# Substitutions in a minibinder against a putative pre-16S rRNA nuclease

Target sequence: MKVLGLDYGRVRIGLAIAEGPLAMPLKTVLYFGDRNKIIQTLRQIVNEEQVERIVVGISEGIMAKESEQLADLLAKELDLPVSRIDETLTTVEAKRRLLEGGAGAMKRGKTIDAAAAAVILQYWLDQDR

Starting binder sequence: MNDDEKALAEYFKLQLKAPTEESLELMRKYIRRNGVDPAVVEAAIAGAPPEQQEEIRRILFAQ

Predicted starting complex, target first:
Amino acid sequence: MKVLGLDYGRVRIGLAIAEGPLAMPLKTVLYFGDRNKIIQTLRQIVNEEQVERIVVGISEGIMAKESEQLADLLAKELDLPVSRIDETLTTVEAKRRLLEGGAGAMKRGKTIDAAAAAVILQYWLDQDR
Amino acid sequence: MNDDEKALAEYFKLQLKAPTEESLELMRKYIRRNGVDPAVVEAAIAGAPPEQQEEIRRILFAQ
């Protein structure tokens, strides 16, 4: 079963993919608030990778509403099961360690966002089995 | 290593804390498919349980 994981952001979205029990970074999508670009890009990836489910990480605070809205939109537009997973202190800490590993650069690398999505997707995978 | 490589190495370290044969095989395929620099893989292996590092290295670098 192939599962696509999303780490929502207002400018870019990190993507991870899982085949079986392991989540791995896939890519980062720079969409700058353009929701149609998100839908187009995800539709292409779903077809190319034969994705069967999308997992959306739900952040705390103000971003929670936006990430929930993204999950709702994807369920409507992509005709795939969409799961939500709330971030925990553990996932937040794991994401923080990724940033520290790449810290010191003003430019945020593409892999950091994708790896953060992989942390979220791996957490979802570990709970269902 | 650049920032992207450091982030990937840190992610691999998370996955190598309690690896399985299946997870190692999937990681090997990912490394080959994406052309992951061996230095990134070695950095990640250094975070694995010391008694497992040689076996992990052998699997991840297998052809």
């Amino acid at each position: 079963m192939k599962v696509l994981g999303l780490d929502y952001g207002r400018v870019r979205i990190g993507l991870a993919i899982a085949e079986g029990p392991l989540a791995m970074p896939l890519k980062t999508v720079l969409y700058f608030g353009d929701r149609n670009k998100i839908i187009q890009t995800l539709r292409q990836i779903v077809n190319e990778e034969q994705v069967e489910r999308i997992v959306v990480g739900i952040s705390e605070g103000i971003m929670a509403k936006e990430s929930e809205q993204l999950a709702d939109l994807l369920a409507k537009e992509l005709d795939l099961p969409v799961s939500r997973i709330d971030e925990t202190l553990t996932t937040v800490e794991a994401k923080r360690r990724l940033l520290e590993g790449g810290a010191g650069a003003m430019k945020r690398g593409k892999t950091i966002d994708a790896a953060a999505a992989a942390v979220i997707l791996q957490y979802w995978l570990d709970q269902d089995r | 290593m650049n920032d992207d490589e450091k982030a990937l190495a840190e992610y691999f370290k998370l996955q190598l804390k309690a690896p399985t044969e299946e997870s190692l095989e999937l990681m090997r395929k990912y490394i080959r498919r994406n052309g992951v620099d061996p230095a990134v893989v070695e950095a990640a292996i250094a975070g694995a349980p010391p008694e497992q590092q040689e076996e992990i290295r052998r699997i991840l670098f297998a052809q």

The target is a putative pre-16S rRNA nuclease from the unclassified Microgenomates group. The site combines a strand and loop spanning target P21 to P25 with helical surfaces around L98 to G102 and T111 to Q122. The 63-residue binder lays helix 1 across these surfaces and helix 2 along the strand. All structures and binding outcomes here are computed predictions, not measurements.

## 1. F12→V and E22→Y

This variant should bind the target far less tightly than the starting design. Binder F12 rests against target M24, which the shorter valine no longer holds. In helix 2, Y22 keeps the contact with target P21, adds G20 and hydrogen-bonds to the E19 backbone, while binder E10 loses target L98. The new contacts apparently cannot make up for the lost packing.

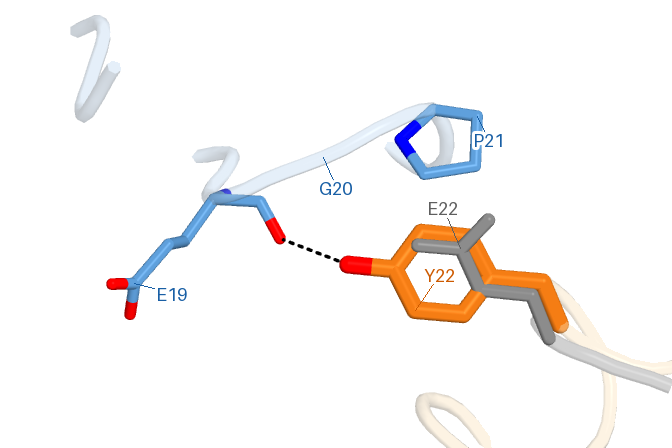
Binder E22→Y beside target E19, G20 and P21, with the old side chain gray, the new one orange and target residues blue. Throughout, dashed lines are the polar contacts of just the one model drawn; the discussion ignores those that don't recur across predictions.

## 2. A7→Y and F12→E

If we introduce this pair, we expect much looser binding. Binder A7 and F12 originally meet target I112 and M24, but the variant cannot be placed reliably. Crowding at position 7 or a charge beside the methionine could be responsible.

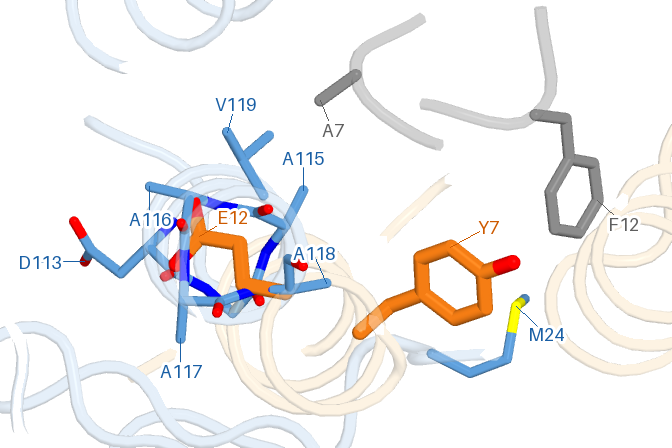
Binder A7→Y and F12→E laid onto the earlier pose, with target M24 and D113 to V119.

## 3. D4→T and K6→S

With these substitutions, predicted affinity falls sharply. Binder D4 hydrogen-bonds to the backbone of target K110 and T111, where a loop enters a helix, a setting that often suits aspartate. T4 makes no lasting contact, and S6 keeps target G102 but loses G101. Farther away, binder Q15 loses its hydrogen bond to target Q122, and binder M27 leaves target L22.

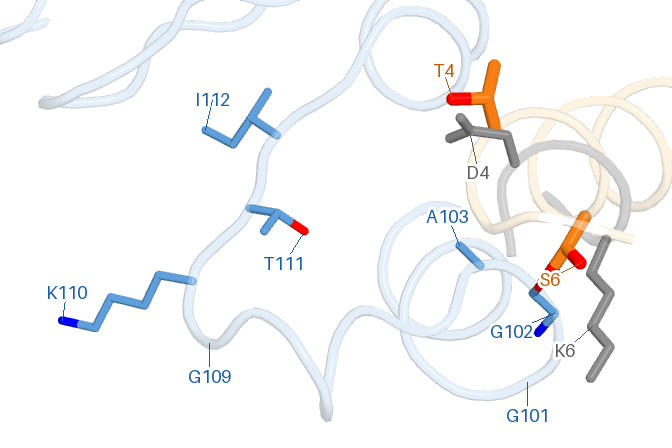
Binder D4→T and K6→S with target G101 to A103 and G109 to I112.

## 4. Y11→R and E22→R

Introduced together, these arginines are a large setback for predicted binding. Binder Y11 normally sits between target A23 to P25 and the helix bearing A115, A118 and V119, hydrogen-bonding to the A23 and A118 backbones. Binder E22 touches target P21. No dependable complex emerges, plausibly because a flexible, charged side chain suits the tyrosine's largely nonpolar pocket poorly.

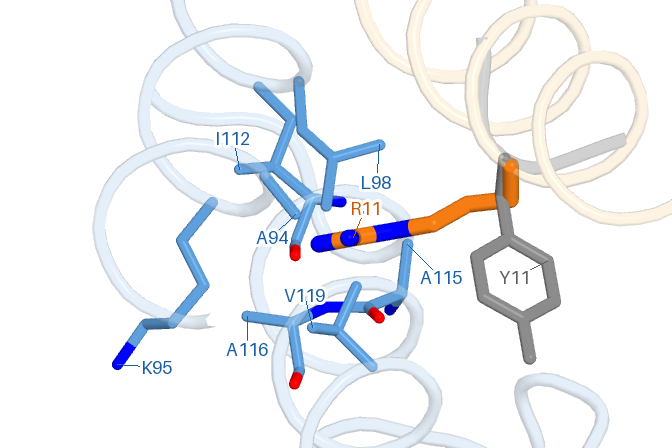
Binder Y11→R laid onto the earlier pose, near target L98, I112, A115 and V119.

## 5. A7→K and Y30→F

This variant should bind far more weakly than the best design so far, still the starting sequence. Binder K7 trades target I112 for a salt bridge with D113. Binder F30, lacking the hydroxyl, keeps target M24 but loses both packing and a backbone hydrogen bond at P25. The binder shifts and its D4 loses its backbone hydrogen bonds, suggesting that the salt bridge comes at the expense of overall fit.

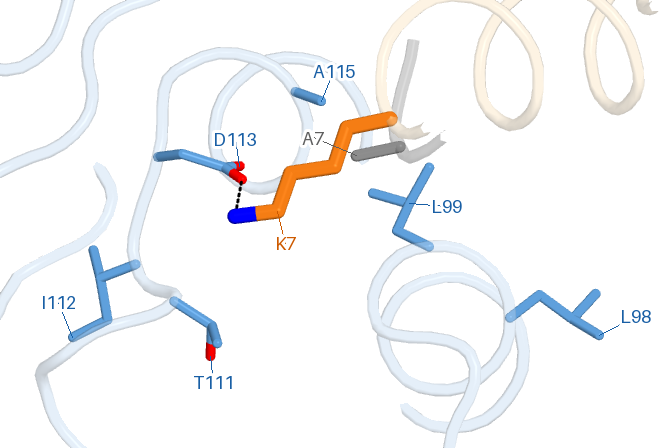
Binder A7→K near target L98, T111, I112 and D113.

## 6. D4→N and E22→M

If we make these changes, the prediction is much looser binding. Binder N4 retains the hydrogen bonds to the target K110 and T111 backbones, though it loses G109, and binder M22 still meets target P21. Such small differences do not explain the drop, although the removal of negative charge at both positions may matter.

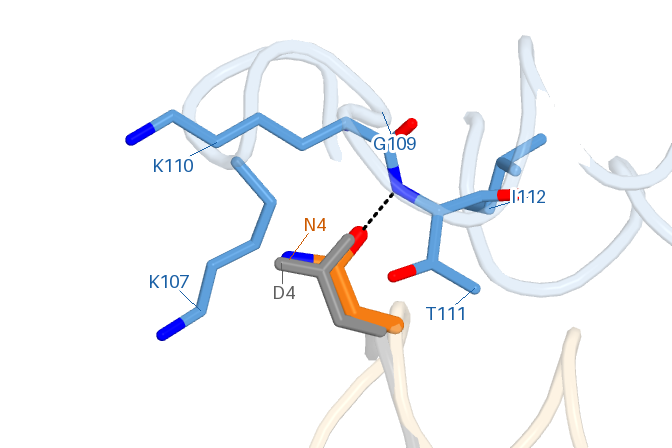
Binder D4→N with target K107 and G109 to I112.

## 7. Y11→R and S23→V

With this pair introduced, computed affinity drops steeply. Binder S23 only grazes target L22, whereas binder Y11 links the target's strand and helix. The variant has no trustworthy placement. Seeing this again with a different partner substitution points toward Y11→R as the likely cause.

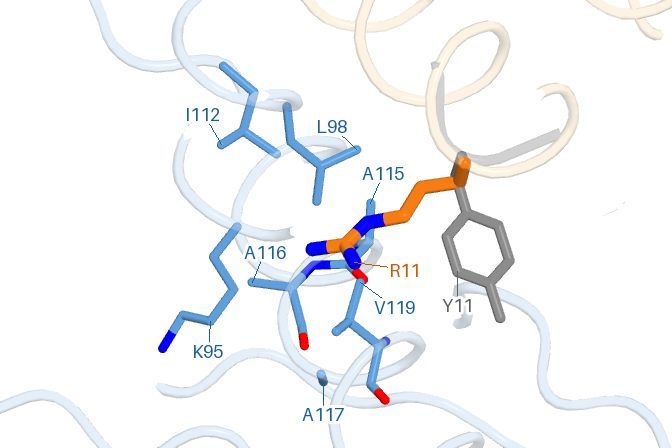
Binder Y11→R superimposed on the earlier pose, near target K95, L98, A115 and V119.

## 8. F12→Y and E22→K

In this binder, these substitutions are a major setback for modelled binding. Binder Y12 still meets target M24, binder K22 still meets target P21, and binder L8 gains target T111. The contacts leave the result unexplained; either the added hydroxyl or the charge reversal could contribute.

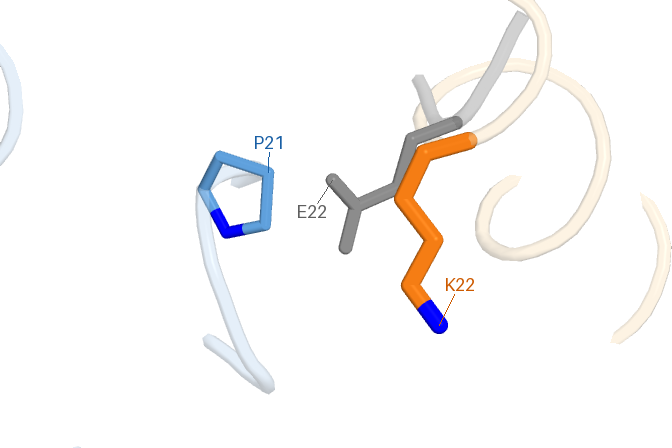
Binder E22→K beside target P21.

## 9. E10→L and Y11→H

This variant should hold the target much less tightly than the best design so far. Binder E10 originally lies against target L98, but the new complex is too uncertain to show whether leucine does likewise. Histidine is smaller and more polar than tyrosine, and probably cannot span the pocket between target A23 and A118.

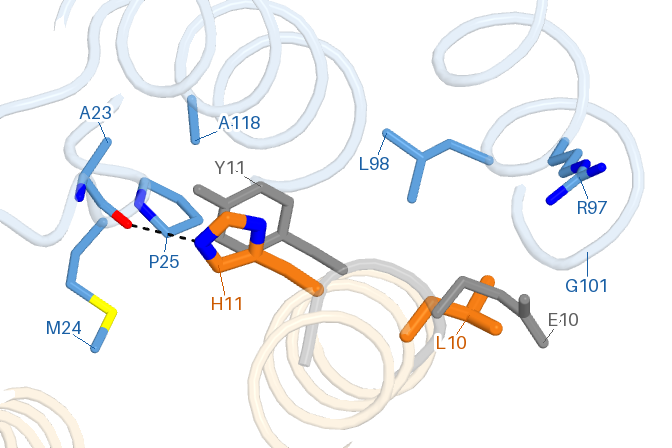
Binder Y11→H and E10→L with target A23 to P25, L98 and A118.

## 10. D3→E and Y11→A

If we introduce these substitutions, we should see far weaker binding. The change at binder D3, next to target G102, preserves charge, whereas A11 removes both the ring and the hydroxyl. No convincing bound arrangement is found, and the emptied pocket seems the likelier reason.

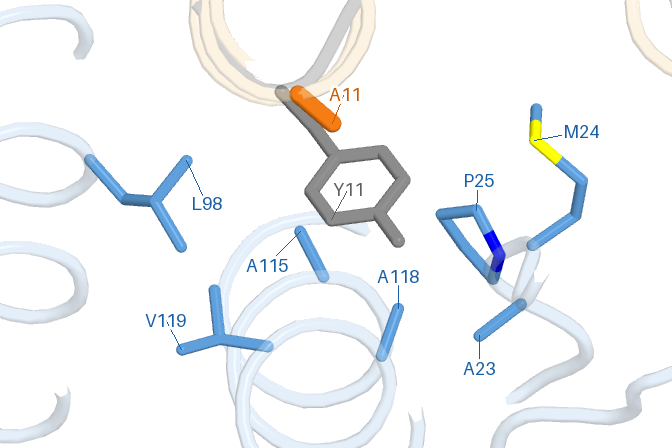
Binder Y11→A laid onto the earlier pose, among target A23 to P25, A115, A118 and V119.

## 11. L8→Q and L26→F

With both leucines replaced, expected affinity falls a long way. Binder Q8 gives up target P25 and only brushes T111. Binder F26 extends its contacts from target P21 and L22 to E19 and G20, but binder Y30 no longer rests against target P25. Poorer nonpolar cover of that proline may outweigh the larger ring's reach.

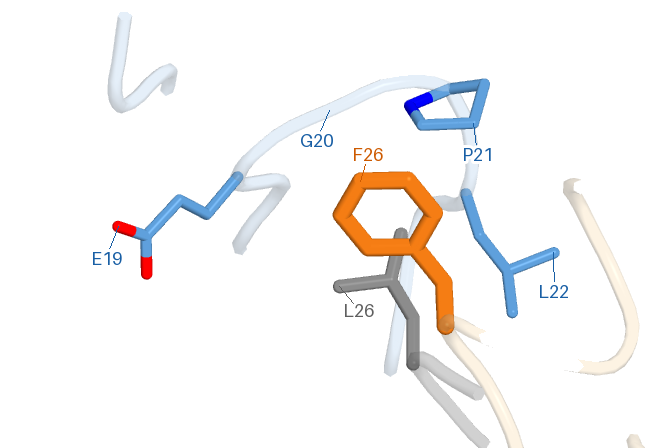
Binder L26→F with target E19 to L22.

## 12. A7→G and E22→Q

Introduced here, this pair is a large loss for predicted binding. Binder G7 only skims target L98, I112 and A115, where alanine sat against I112. Binder Q22 preserves the contact with target P21. Glycine may cost both packing and helix stability, though the lost charge at position 22 could also count.

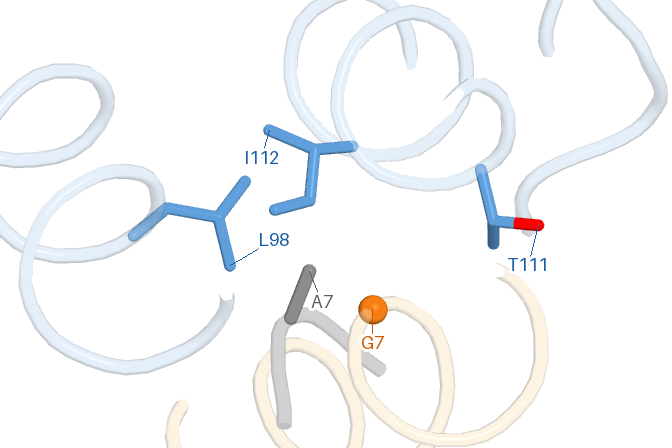
Binder A7→G near target L98, T111 and I112.

## 13. E10→A and S23→Q

This variant should bind more tightly than the best design so far. Where serine hardly reached target L22, binder Q23 lies against target P21 and L22 and hydrogen-bonds to the P21 backbone. Binder A10 largely releases target L98, which binder L14 now contacts. Less favorably, binder R33 approaches the like-charged target K2, and binder Y30 loses packing against target P25. Glutamine's reach and the leucine pairing may both help. Both substitutions are carried forward.

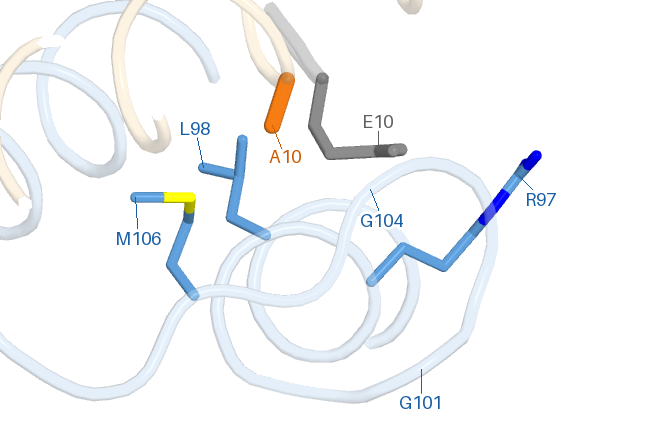
Binder E10→A near target R97, L98 and G101.

## 14. E22→A and Y30→I

If we add these to the new best design, we expect much looser binding. Beforehand, binder E22 touches target P21, while binder Y30 meets target M24 and hydrogen-bonds to the P25 backbone. Alanine has less reach and isoleucine cannot supply that bond, which may be why the variant finds no reliable position.

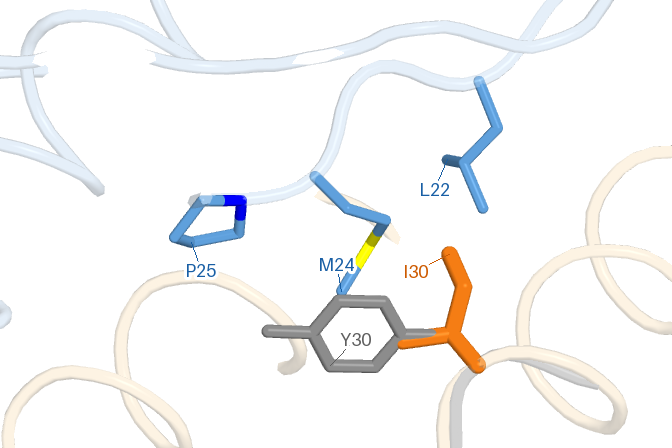
Binder Y30→I laid onto the earlier pose, with target L22, M24 and P25.

## 15. A7→V and Q52→R

With these substitutions introduced, predicted affinity rises. Binder V7 meets target T111 and I112, as alanine does in the preceding best design, but offers more nonpolar surface. Binder Y11 gains target L98, binder Q15 hydrogen-bonds to the target A23 backbone, and binder Y30 regains its packing against target P25. Position 52, in helix 4, has no persistent target contact before or after, so valine is the likelier contributor, though it is not tested alone. Both are carried forward.

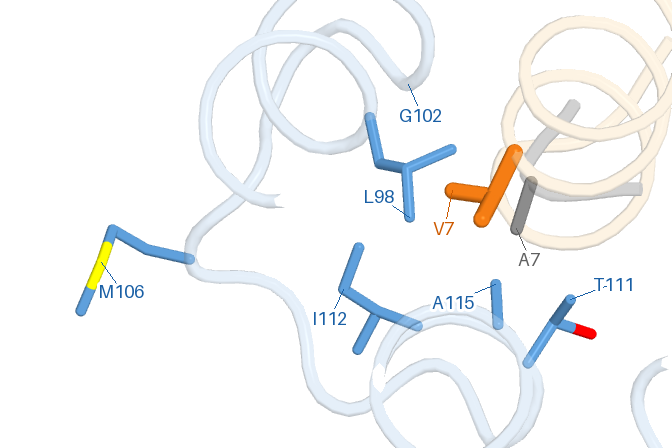
Binder A7→V among target L98, T111, I112 and A115.

## 16. D4→H and M27→A

Added to the best design so far, this pair is a severe setback for computed binding. Binder H4 keeps a hydrogen bond to target T111 but loses G109 and the K110 and T111 backbone bonds. Binder A27 scarcely reaches target L22. Although binder L26 gains target G20, the center loosens: binder Y11 loses target A115 and its bond to A118, and binder Q15 loses its bond to target A23.

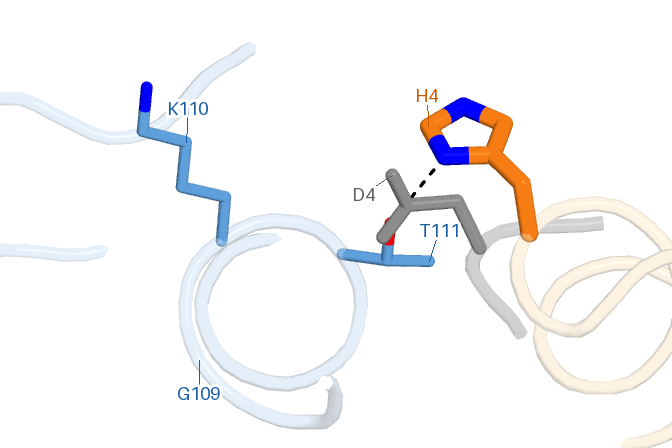
Binder D4→H with target G109, K110 and T111.

## 17. D4→H and A10→N

This variant should bind about as well as the best design so far. Binder H4 again lacks aspartate's backbone bonds but keeps target G109 and T111. Binder N10 reaches target L98 and hydrogen-bonds to the L98 and E100 backbones. Binder L14 gains target R97, while binder Y11 loses target A115 and binder Q15 its bond to target A23. Asparagine may offset a cost of histidine, or M27→A may explain much of the previous drop. Neither substitution is kept.

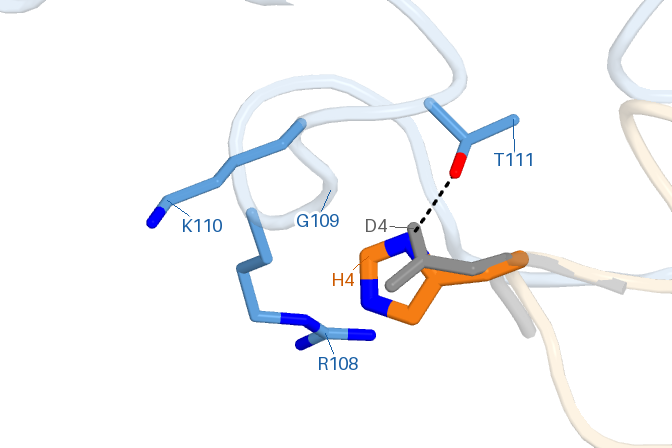
Binder D4→H with target R108 to T111.

## 18. Y11→F and M27→R

If we introduce this pair, the prediction is much weaker binding. Binder F11 stays in the pocket but loses the hydrogen bonds to the target A23 and A118 backbones, along with packing against A23 and M24. Binder R27 still touches target L22, now placing a charge near it. Binder K29 loses a salt bridge with target E19, and binder Q15 and Y30 lose packing against target Q122 and P25, respectively. The missing hydroxyl probably matters, but arginine may share the cost.

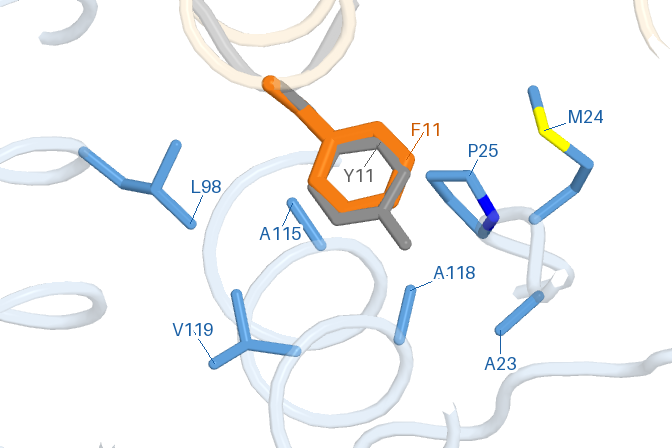
Binder Y11→F among target A23 to P25, L98, A115, A118 and V119.

## The best design and what the predictions favor

Variant 15 is the best overall, carrying A7→V, E10→A, S23→Q and Q52→R. It has a confidently modelled interface and is predicted to bind more tightly than the start.

Final sequence: MNDDEKVLAAYFKLQLKAPTEEQLELMRKYIRRNGVDPAVVEAAIAGAPPERQEEIRRILFAQ

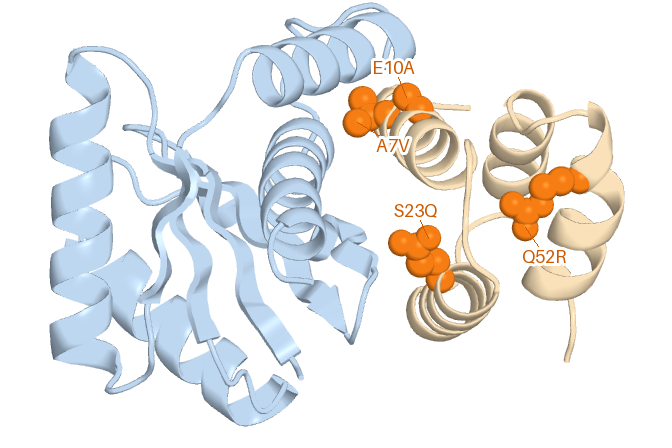
The final complex, with the target pale blue, the binder pale orange and side chains that differ from the start as orange spheres.

Because substitutions come in pairs, preferences at single positions are inferences. The clearest is for tyrosine at binder position 11, with its ring in the nonpolar pocket and its hydroxyl reaching the target A23 and A118 backbones. Every variant replacing it is predicted to bind far worse.

The predictions also favor other side chains that hydrogen-bond to the target's backbone: binder D4 at target K110 and T111, Q15 at target A23, Q23 at target P21, and Y30 at target P25. Position 4 has some latitude, since histidine is tolerated alongside N10.

Around these bonds, the favored contacts are nonpolar: a compact valine at position 7 against target I112, L8 and F12 over target P25 and M24, L14 against target L98, and L26 and M27 around target L22. The predictions argue against glycine, tyrosine or lysine at position 7, and against shrinking or adding polarity to positions 8, 12 and 27. Binder E22 is best retained too, as every variant changing it fares poorly, although its contacts do not show why.